# Fitting a minibinder to a Tr-type G domain-containing protein

The binder covered a largely helical surface of its target, a Tr-type G domain-containing protein from Betaproteobacteria. Hydrophobic side chains there offered places to pack, while charged and polar neighbours offered salt bridges and hydrogen bonds.

Target sequence: MHIDVFSAFRENADRNGILFYYSGSLSQNVIGAMGDALKQRLESQDAKGSTSRKLFSSFIEMVQNAIHYSPDDPDSNGDKVGSIAVGKRDEKYFIMCGNLVQKQHVGRIREKLEPLKRMSLDEIKQAYRAQLKNDQNDDAVSKGAGLGFLTLARDSTEPIEYALIDAPGHENKLSCFYLKAII

Starting minibinder, 69 residues long: MDVEKFLKFLRYLLRILAEFGEDDLTDEEIDKIIEEIRKEFEKNPDLDKDKAMKFMLKKFNELEEFKNQ

In silico complex, binder last:
């Protein structure tokens, strides 16, 4: 990779307020290191309280979501692969996740996320509470939006955003799944 | 899988969450969540780490909702 490509990446990251970016295996050690980095960034501000908790909780939800939906990576030792970005722009924190998903799961992911774009915050809170009480349906791939997506939507100050894009060279098997929350 | 190492990792994540909350997670509540997960691993040593993380997040969310009522 030419240095000009990295320079452009760094300039774009700075312009968009990215605080850290990781792409690779989502091992326990890596997740812990990302958590440490995020904690330190949040402590450098008087951002303690509900905003910092929501951001860190959303980070964990996104990492768990990436682990859950990602296919097994033949080049990793059983670890799932994904990308995480955390930043601050316009006085709000954002968190983004990117990972591959199997094409057969795209419809279910869309069914869980698309309704959230049209729901009011009150409707989201009601759906969250209903899902939280549903002990029998703790299946991450089944009906409804799922508790993780509802938690992200409840804690976000703007509607969550997502994209499902055919994976280049693997269009019949894989899609790229992107998820964004603004806290 | 080294279950105790994984539980220490989950406990660490919960401690970070508790450090940001003023009134949310006590050490006793964290210990309870971790012990429930340990018991599930004792019943099924092949328990999926993904499901264990999901369980932890569900318990955290339940406690948060209870405390905000």
């Amino acid at each position: 990779m030419h240095i000009d490509v990295f320079s452009a990446f760094r300039e774009n990251a700075d312009r968009n307020g990215i605080l850290f970016y990781y792409s690779g295996s989502l091992s326990q050690n890596v997740i812990g290191a990302m958590g440490d980095a995020l904690k330190q960034r949040l402590e450098s501000q008087d951002a303690k309280g509900s905003t910092s908790r929501k951001l860190f909780s959303s980070f964990i939800e996104m990492v768990q979501n990436a682990i859950h939906y990602s296919p097994d990576d033949p080049d990793s030792n059983g670890d799932k692969v994904g990308s995480i970005a955390v930043g601050k722009r316009d006085e709000k924190y954002f968190i983004m996740c990117g990972n591959l998903v199997q094409k057969q799961h795209v419809g279910r992911i869309r069914e869980k996320l698309e309704p959230l774009k049209r729901m009011s915050l009150d409707e989201i809170k009601q759906a969250y509470r209903a899902q939280l009480k549903n002990d029998q349906n703790d299946d991450a791939v089944s009906k409804g939006a799922g508790l993780g997506f509802l938690t992200l939507a409840r804690d976000s100050t703007e509607p969550i955003e997502y994209a499902l894009i055919d994976a280049p060279g693997h269009e019949n098997k894989l899609s790229c799944f992107y998820l964004k929350a603004i806290i | 899988m080294d279950v105790e190492k994984f539980l220490k990792f989950l406990r660490y994540l919960l401690r970070i969450l508790a450090e940001f909350g003023e009134d949310d997670l006590t050490d006793e509540e964290i210990d309870k969540i971790i012990e429930e997960i340990r018991k599930e691993f004792e019943k099924n040593p092949d328990l999926d780490k993904d499901k264990a993380m999901k369980f932890m997040l569900k318990k955290f969310n339940e406690l948060e909702e209870f405390k905000n009522q």

All structures and binding outcomes described here were predicted by computation, and none was measured.

In the starting model, the binder's first helix lay against target Q28, I31, K39 and F56, while its third helix ran past target Q64 and I60 toward Y128 and R129. Each variant was made from the running best and compared with it, and its substitutions were carried forward only if it ranked better.

## 1. Positions 21 and 50

The first variant combined G to E at position 21 with D to N at position 50. Binder G21, in a loop, had grazed target R53, while D50, in helix 3, had hydrogen-bonded to target Q64 and H68. The pair ranked better and was kept.

The new glutamate rested against target S50 and R53, and the asparagine bonded to the backbone of target Q64 and touched I67. An acid beside arginine plausibly helped, though neither substitution was tested alone.

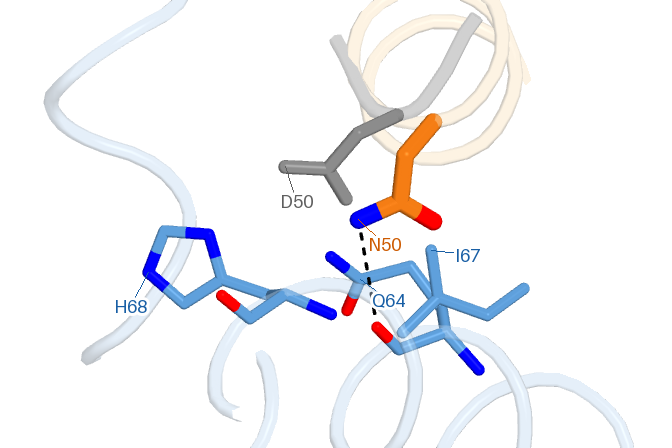
D to N at position 50, with the old side chain gray, the new one orange, and target Q64, I67 and H68 blue. Throughout, dashed lines are the polar contacts of just the one model drawn; the description keeps to bonds found in a majority of the models.

## 2. Positions 9 and 20

Helix 1 received F to S at both position 9 and position 20. The first ring had contacted target Q28 and I31, and the second target G49, S52, R53 and F56. The predicted loss was large.

No reliable binding pose emerged. Small, polar serines probably could not replace the packing of the rings, but their separate effects were unresolved.

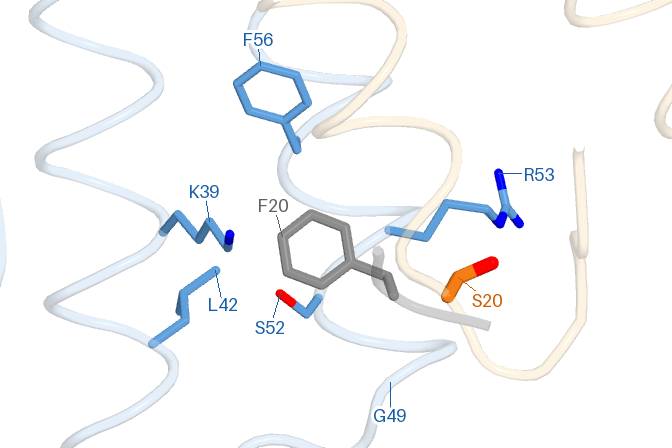
F to S at position 20, with target K39, S52, R53 and F56.

## 3. Position 51

K to E at position 51 reversed a charge in helix 3, where the lysine had leaned on target V141. The ranking hardly moved.

Glutamate only brushed target H68 and V141 through K143, suggesting a peripheral position where charge mattered little.

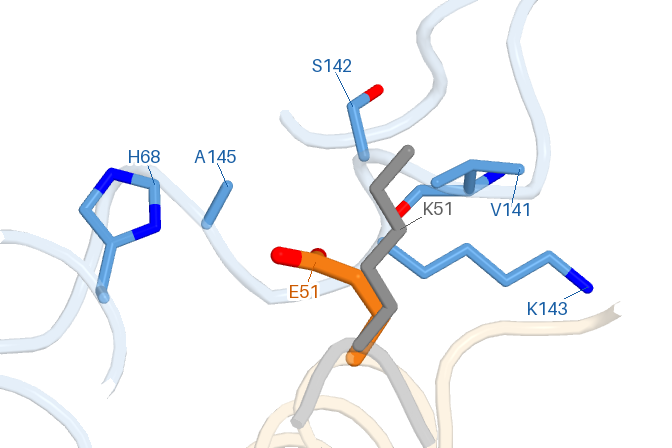
K to E at position 51, near target H68, V141, S142 and K143.

## 4. Position 21

E to R at position 21 replaced the loop glutamate lying against target S50 and R53. This substitution was expected to reduce affinity.

Arginine made only glancing contact with target R53, probably because the two positive charges repelled each other.

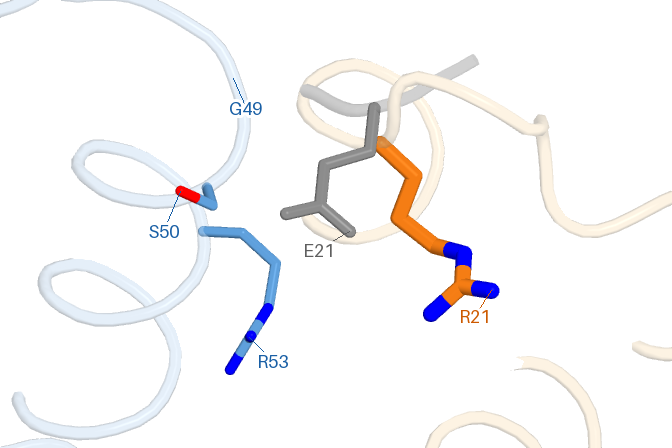
E to R at position 21, beside target G49, S50 and R53.

## 5. Position 12

In helix 1, Y to K at position 12 replaced a tyrosine that had packed against target D36 and hydrogen-bonded to it. A predicted gain made this the running best.

Lysine formed a salt bridge with target D36, whose carboxylate apparently preferred a positive charge to a neutral hydroxyl.

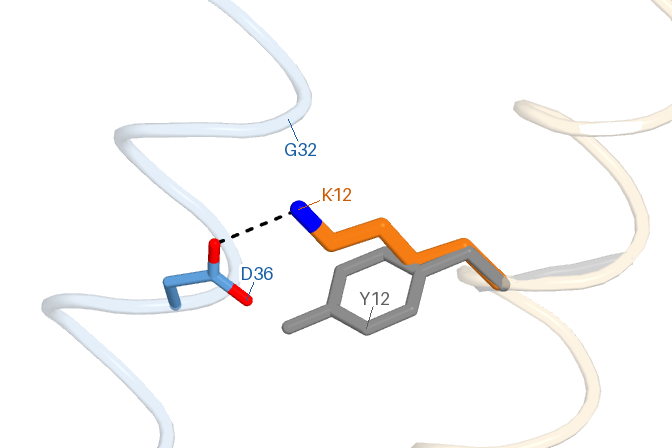
Y to K at position 12, with target G32 and D36.

## 6. Positions 9 and 62

F to R at position 9 came with E to D at position 62. The phenylalanine had covered target Q28, I31 and G32, and the glutamate, in helix 3, had touched target L132. The variant ranked far worse.

Arginine left the ring's patch and hydrogen-bonded to target N29, while aspartate still reached target L132. Lost hydrophobic packing at position 9 seemed the likelier cause, although the pairing left that unproven.

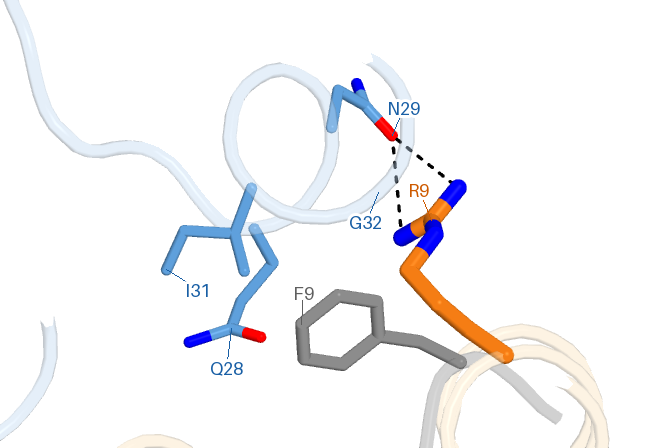
F to R at position 9, among target Q28, N29, I31 and G32.

## 7. Position 21

E to F at position 21 put a ring where glutamate had contacted target S50 and, in the current model, formed a salt bridge with target R53. The result was a predicted loss.

Phenylalanine still lay against target R53 but could not pair with its charge. Together with variant 4, this suggested that the negative charge mattered here.

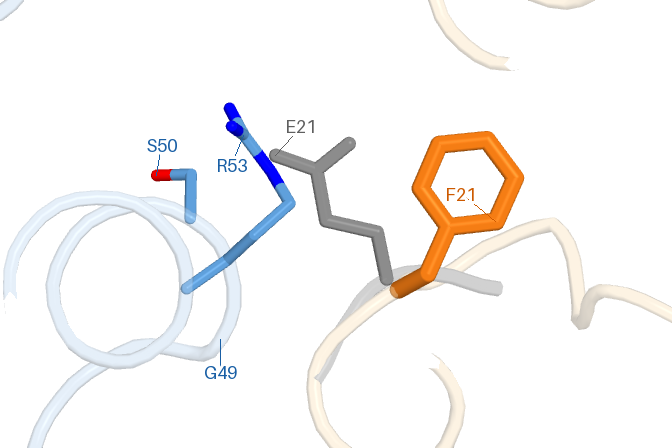
E to F at position 21, beside target G49, S50 and R53.

## 8. Position 20

F to I at position 20 exchanged one hydrophobic residue for another, where the ring had sat among target K39, S52, R53 and F56. Affinity was expected to fall sharply.

Isoleucine touched the same residues, although binder L13 lost contact with target F56. A shorter, branched side chain probably filled this space less well than a flat ring.

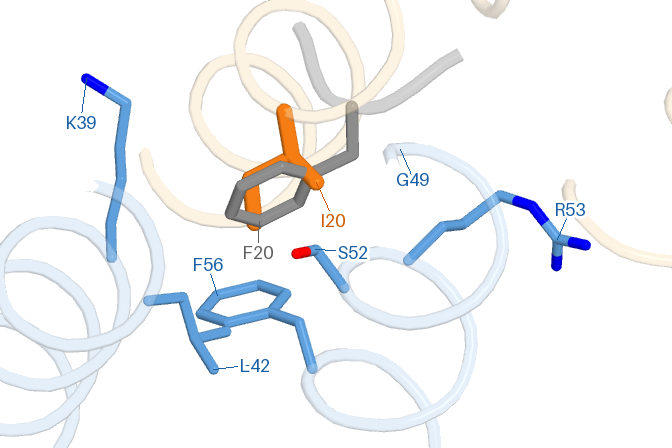
F to I at position 20, among target K39, S52, R53 and F56.

## 9. Positions 20 and 49

This variant joined F to Q at position 20 with K to R at position 49. The ring had nestled against target K39, S52, R53 and F56, while the lysine, in helix 3, had skimmed target Q28. It ranked worse.

Glutamine hydrogen-bonded to target S52 and stayed against R53 and F56, but lost K39. The new arginine remained marginal. The missing ring was again the likely cause, and the milder loss than with isoleucine hinted that hydrophobicity alone did not define this site.

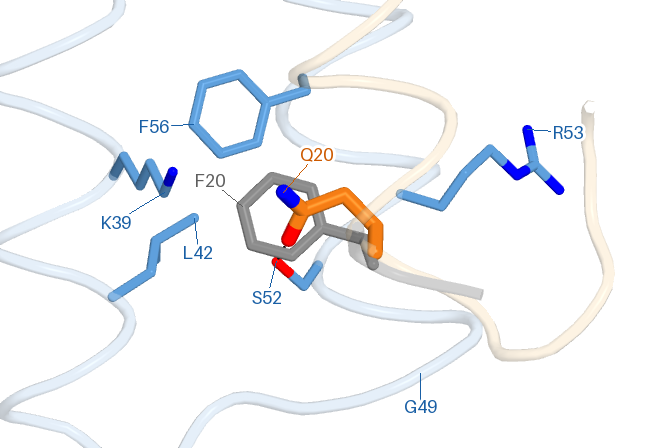
F to Q at position 20, with target K39, S52, R53 and F56.

## 10. Position 60

F to Y at position 60 added a hydroxyl to a helix 3 ring that had rested on target R53. The substitution was expected to enhance affinity and was carried forward.

Tyrosine hydrogen-bonded to target R53. Its polar tip probably suited the charged neighbour better than a bare ring did.

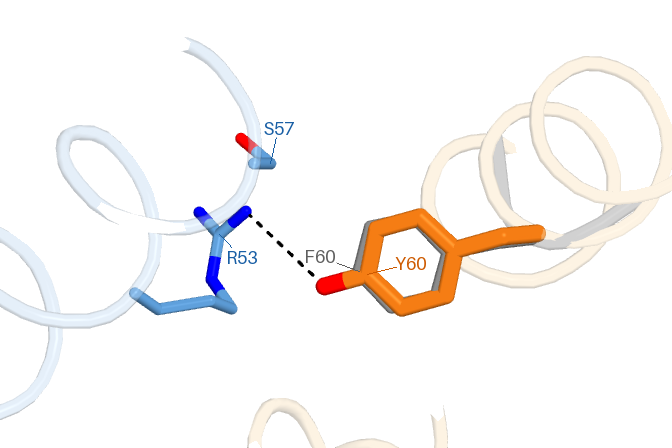
F to Y at position 60, near target R53 and S57.

## 11. Position 53

M to L at position 53 changed a helix 3 residue that had lain against target Q64. The variant ranked better and became the running best.

Leucine kept that contact and also reached target I60, while binder K5 gained a backbone hydrogen bond to target Q28. The less flexible leucine may have settled more readily onto this surface.

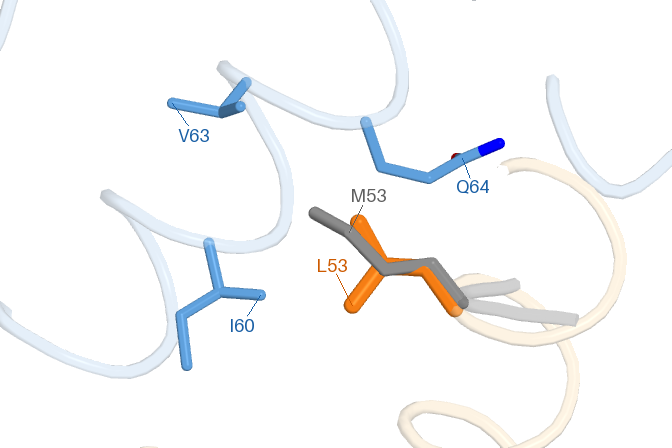
M to L at position 53, with target I60, V63 and Q64.

## 12. Position 56

One helical turn along, M to I at position 56 replaced a methionine that had only just reached target I60. This brought a predicted loss.

Isoleucine had no lasting target contact, and binder E21 lost a hydrogen bond to the backbone of target S50. Branching near the backbone may have disturbed the helix, but the contacts gave no firm explanation.

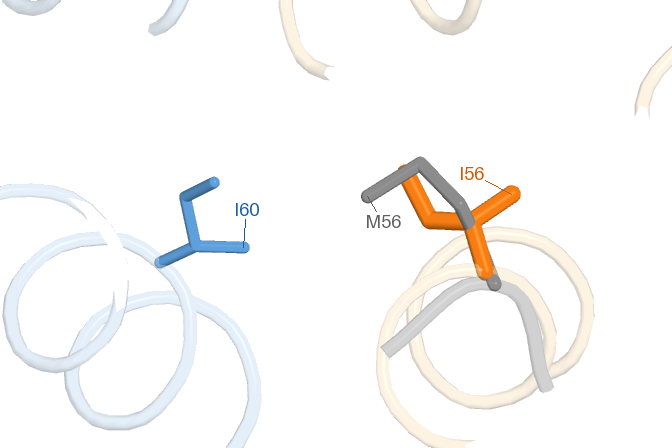
M to I at position 56, near target I60.

## 13. Position 64

E to M at position 64 removed a helix 3 acid that had formed a salt bridge with target R53. Predicted affinity was essentially unchanged.

Methionine found no steady partner on the target. The bridge seemed dispensable, perhaps because other binder residues also engaged that arginine.

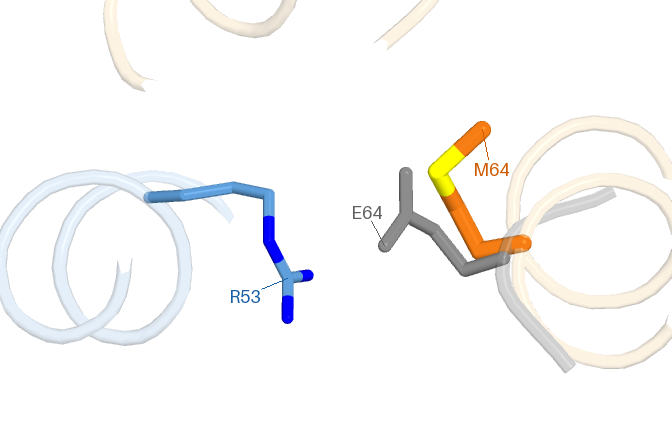
E to M at position 64, near target R53.

## 14. Positions 9 and 65

F to L at position 9 accompanied E to D at position 65. The ring had covered target Q28, I31 and G32, while the helix 3 glutamate had touched target Y128 and paired with R129 and R154. The variant ranked about level with the running best.

Leucine retained target Q28 and I31, and aspartate kept the salt bridge to target R129. Preserving each side chain's chemical character was apparently enough.

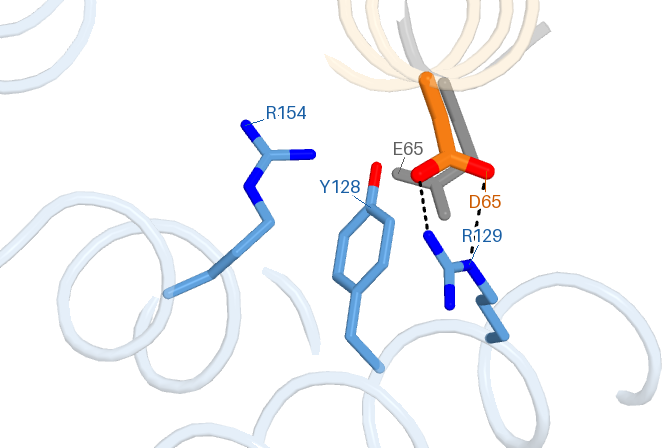
E to D at position 65, with target Y128, R129 and R154.

## 15. Positions 40 and 61

E to K at position 40 was paired with N to H at position 61. The glutamate, in helix 2, had made no stable target contact, and the asparagine, in helix 3, had hydrogen-bonded to target E61. Together they gave a predicted gain, and both were kept.

Histidine preserved the hydrogen bond and added packing against target Y128 and T151, whereas lysine merely grazed target D138. A ring that could both bond and pack was a plausible reason, though neither substitution was isolated.

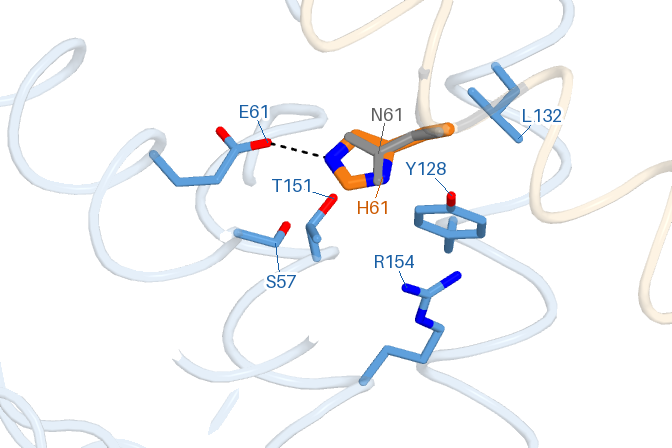
N to H at position 61, among target E61, Y128 and T151.

## 16. Position 54

K to R at position 54 swapped positive side chains in helix 3, where lysine had contacted target Q64. The ranking stayed much the same.

Arginine lay against the same glutamine, and its broader tip seemed to add nothing useful.

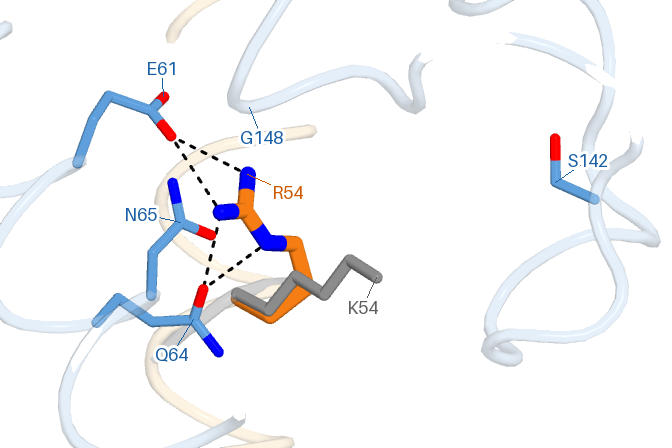
K to R at position 54, near target E61, Q64 and N65.

## 17. Positions 49 and 54

K to F at position 49 was combined with K to R at position 54. The first lysine had lightly touched target Q28, and the second had rested on target Q64. The combination was expected to reduce affinity.

Phenylalanine packed against target Q28, I31 and I67, while arginine stayed on target Q64. Since the arginine alone had been neutral, the phenylalanine was the likely cause, although its added contacts did not explain the loss.

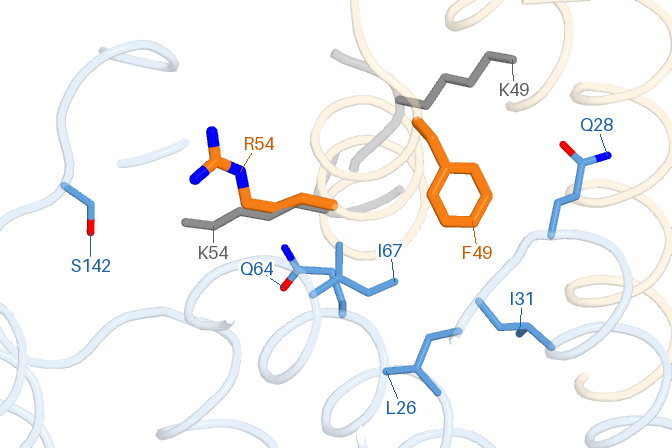
K to F at position 49 and K to R at position 54, with target Q28, I31, Q64 and I67.

## 18. Position 58

K to T at position 58 shortened a helix 3 residue that had touched target L147 and hydrogen-bonded to the backbone of target D135. No clear gain or loss was predicted.

Threonine kept only target L147, while binder E62 picked up target Q136. The lysine's bond to that target loop may have contributed little, or been offset.

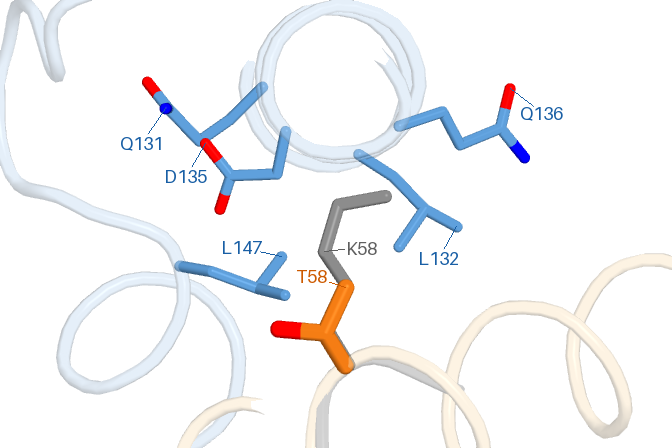
K to T at position 58, near target D135, Q136 and L147.

## What this target wants from a binder

The best design overall was variant 15, which ranked far better than the start. It carried K12, E21, K40, N50, L53, Y60 and H61 as its new residues.

Final sequence: MDVEKFLKFLRKLLRILAEFEEDDLTDEEIDKIIEEIRKKFEKNPDLDKNKALKFMLKKYHELEEFKNQ

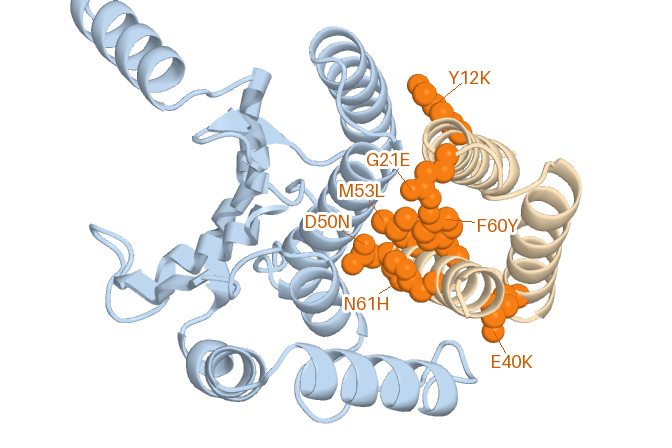
The final complex, with the target pale blue, the binder pale orange and side chains that differ from the start as orange spheres.

The predictions favored a hydrophobic centre, with binder L13, I16, L17 and L57 covering target F56 and I60, and leucine over methionine at position 53. Binder F20 looked especially important, since every variant replacing it ranked worse or far worse. Position 9 appeared to need a hydrophobic side chain against target I31, with leucine tolerated in one paired variant.

Around that centre, the models favored complementary charges: lysine at position 12 for target D36, and glutamate at position 21 for target R53. Tyrosine was preferred at position 60, although its hydrogen bond was not evident in the final model. Asparagine at 50 and histidine at 61 combined hydrogen bonding with packing, but each arrived with another substitution. Positions 51, 54, 58 and 64 tolerated the replacements tried.

The predictions argued against polar residues at positions 9 and 20, isoleucine at 20 or 56, losing the acid at 21, and probably phenylalanine at 49. Shape and charge suited to each site were better guides to predicted affinity than added contacts alone.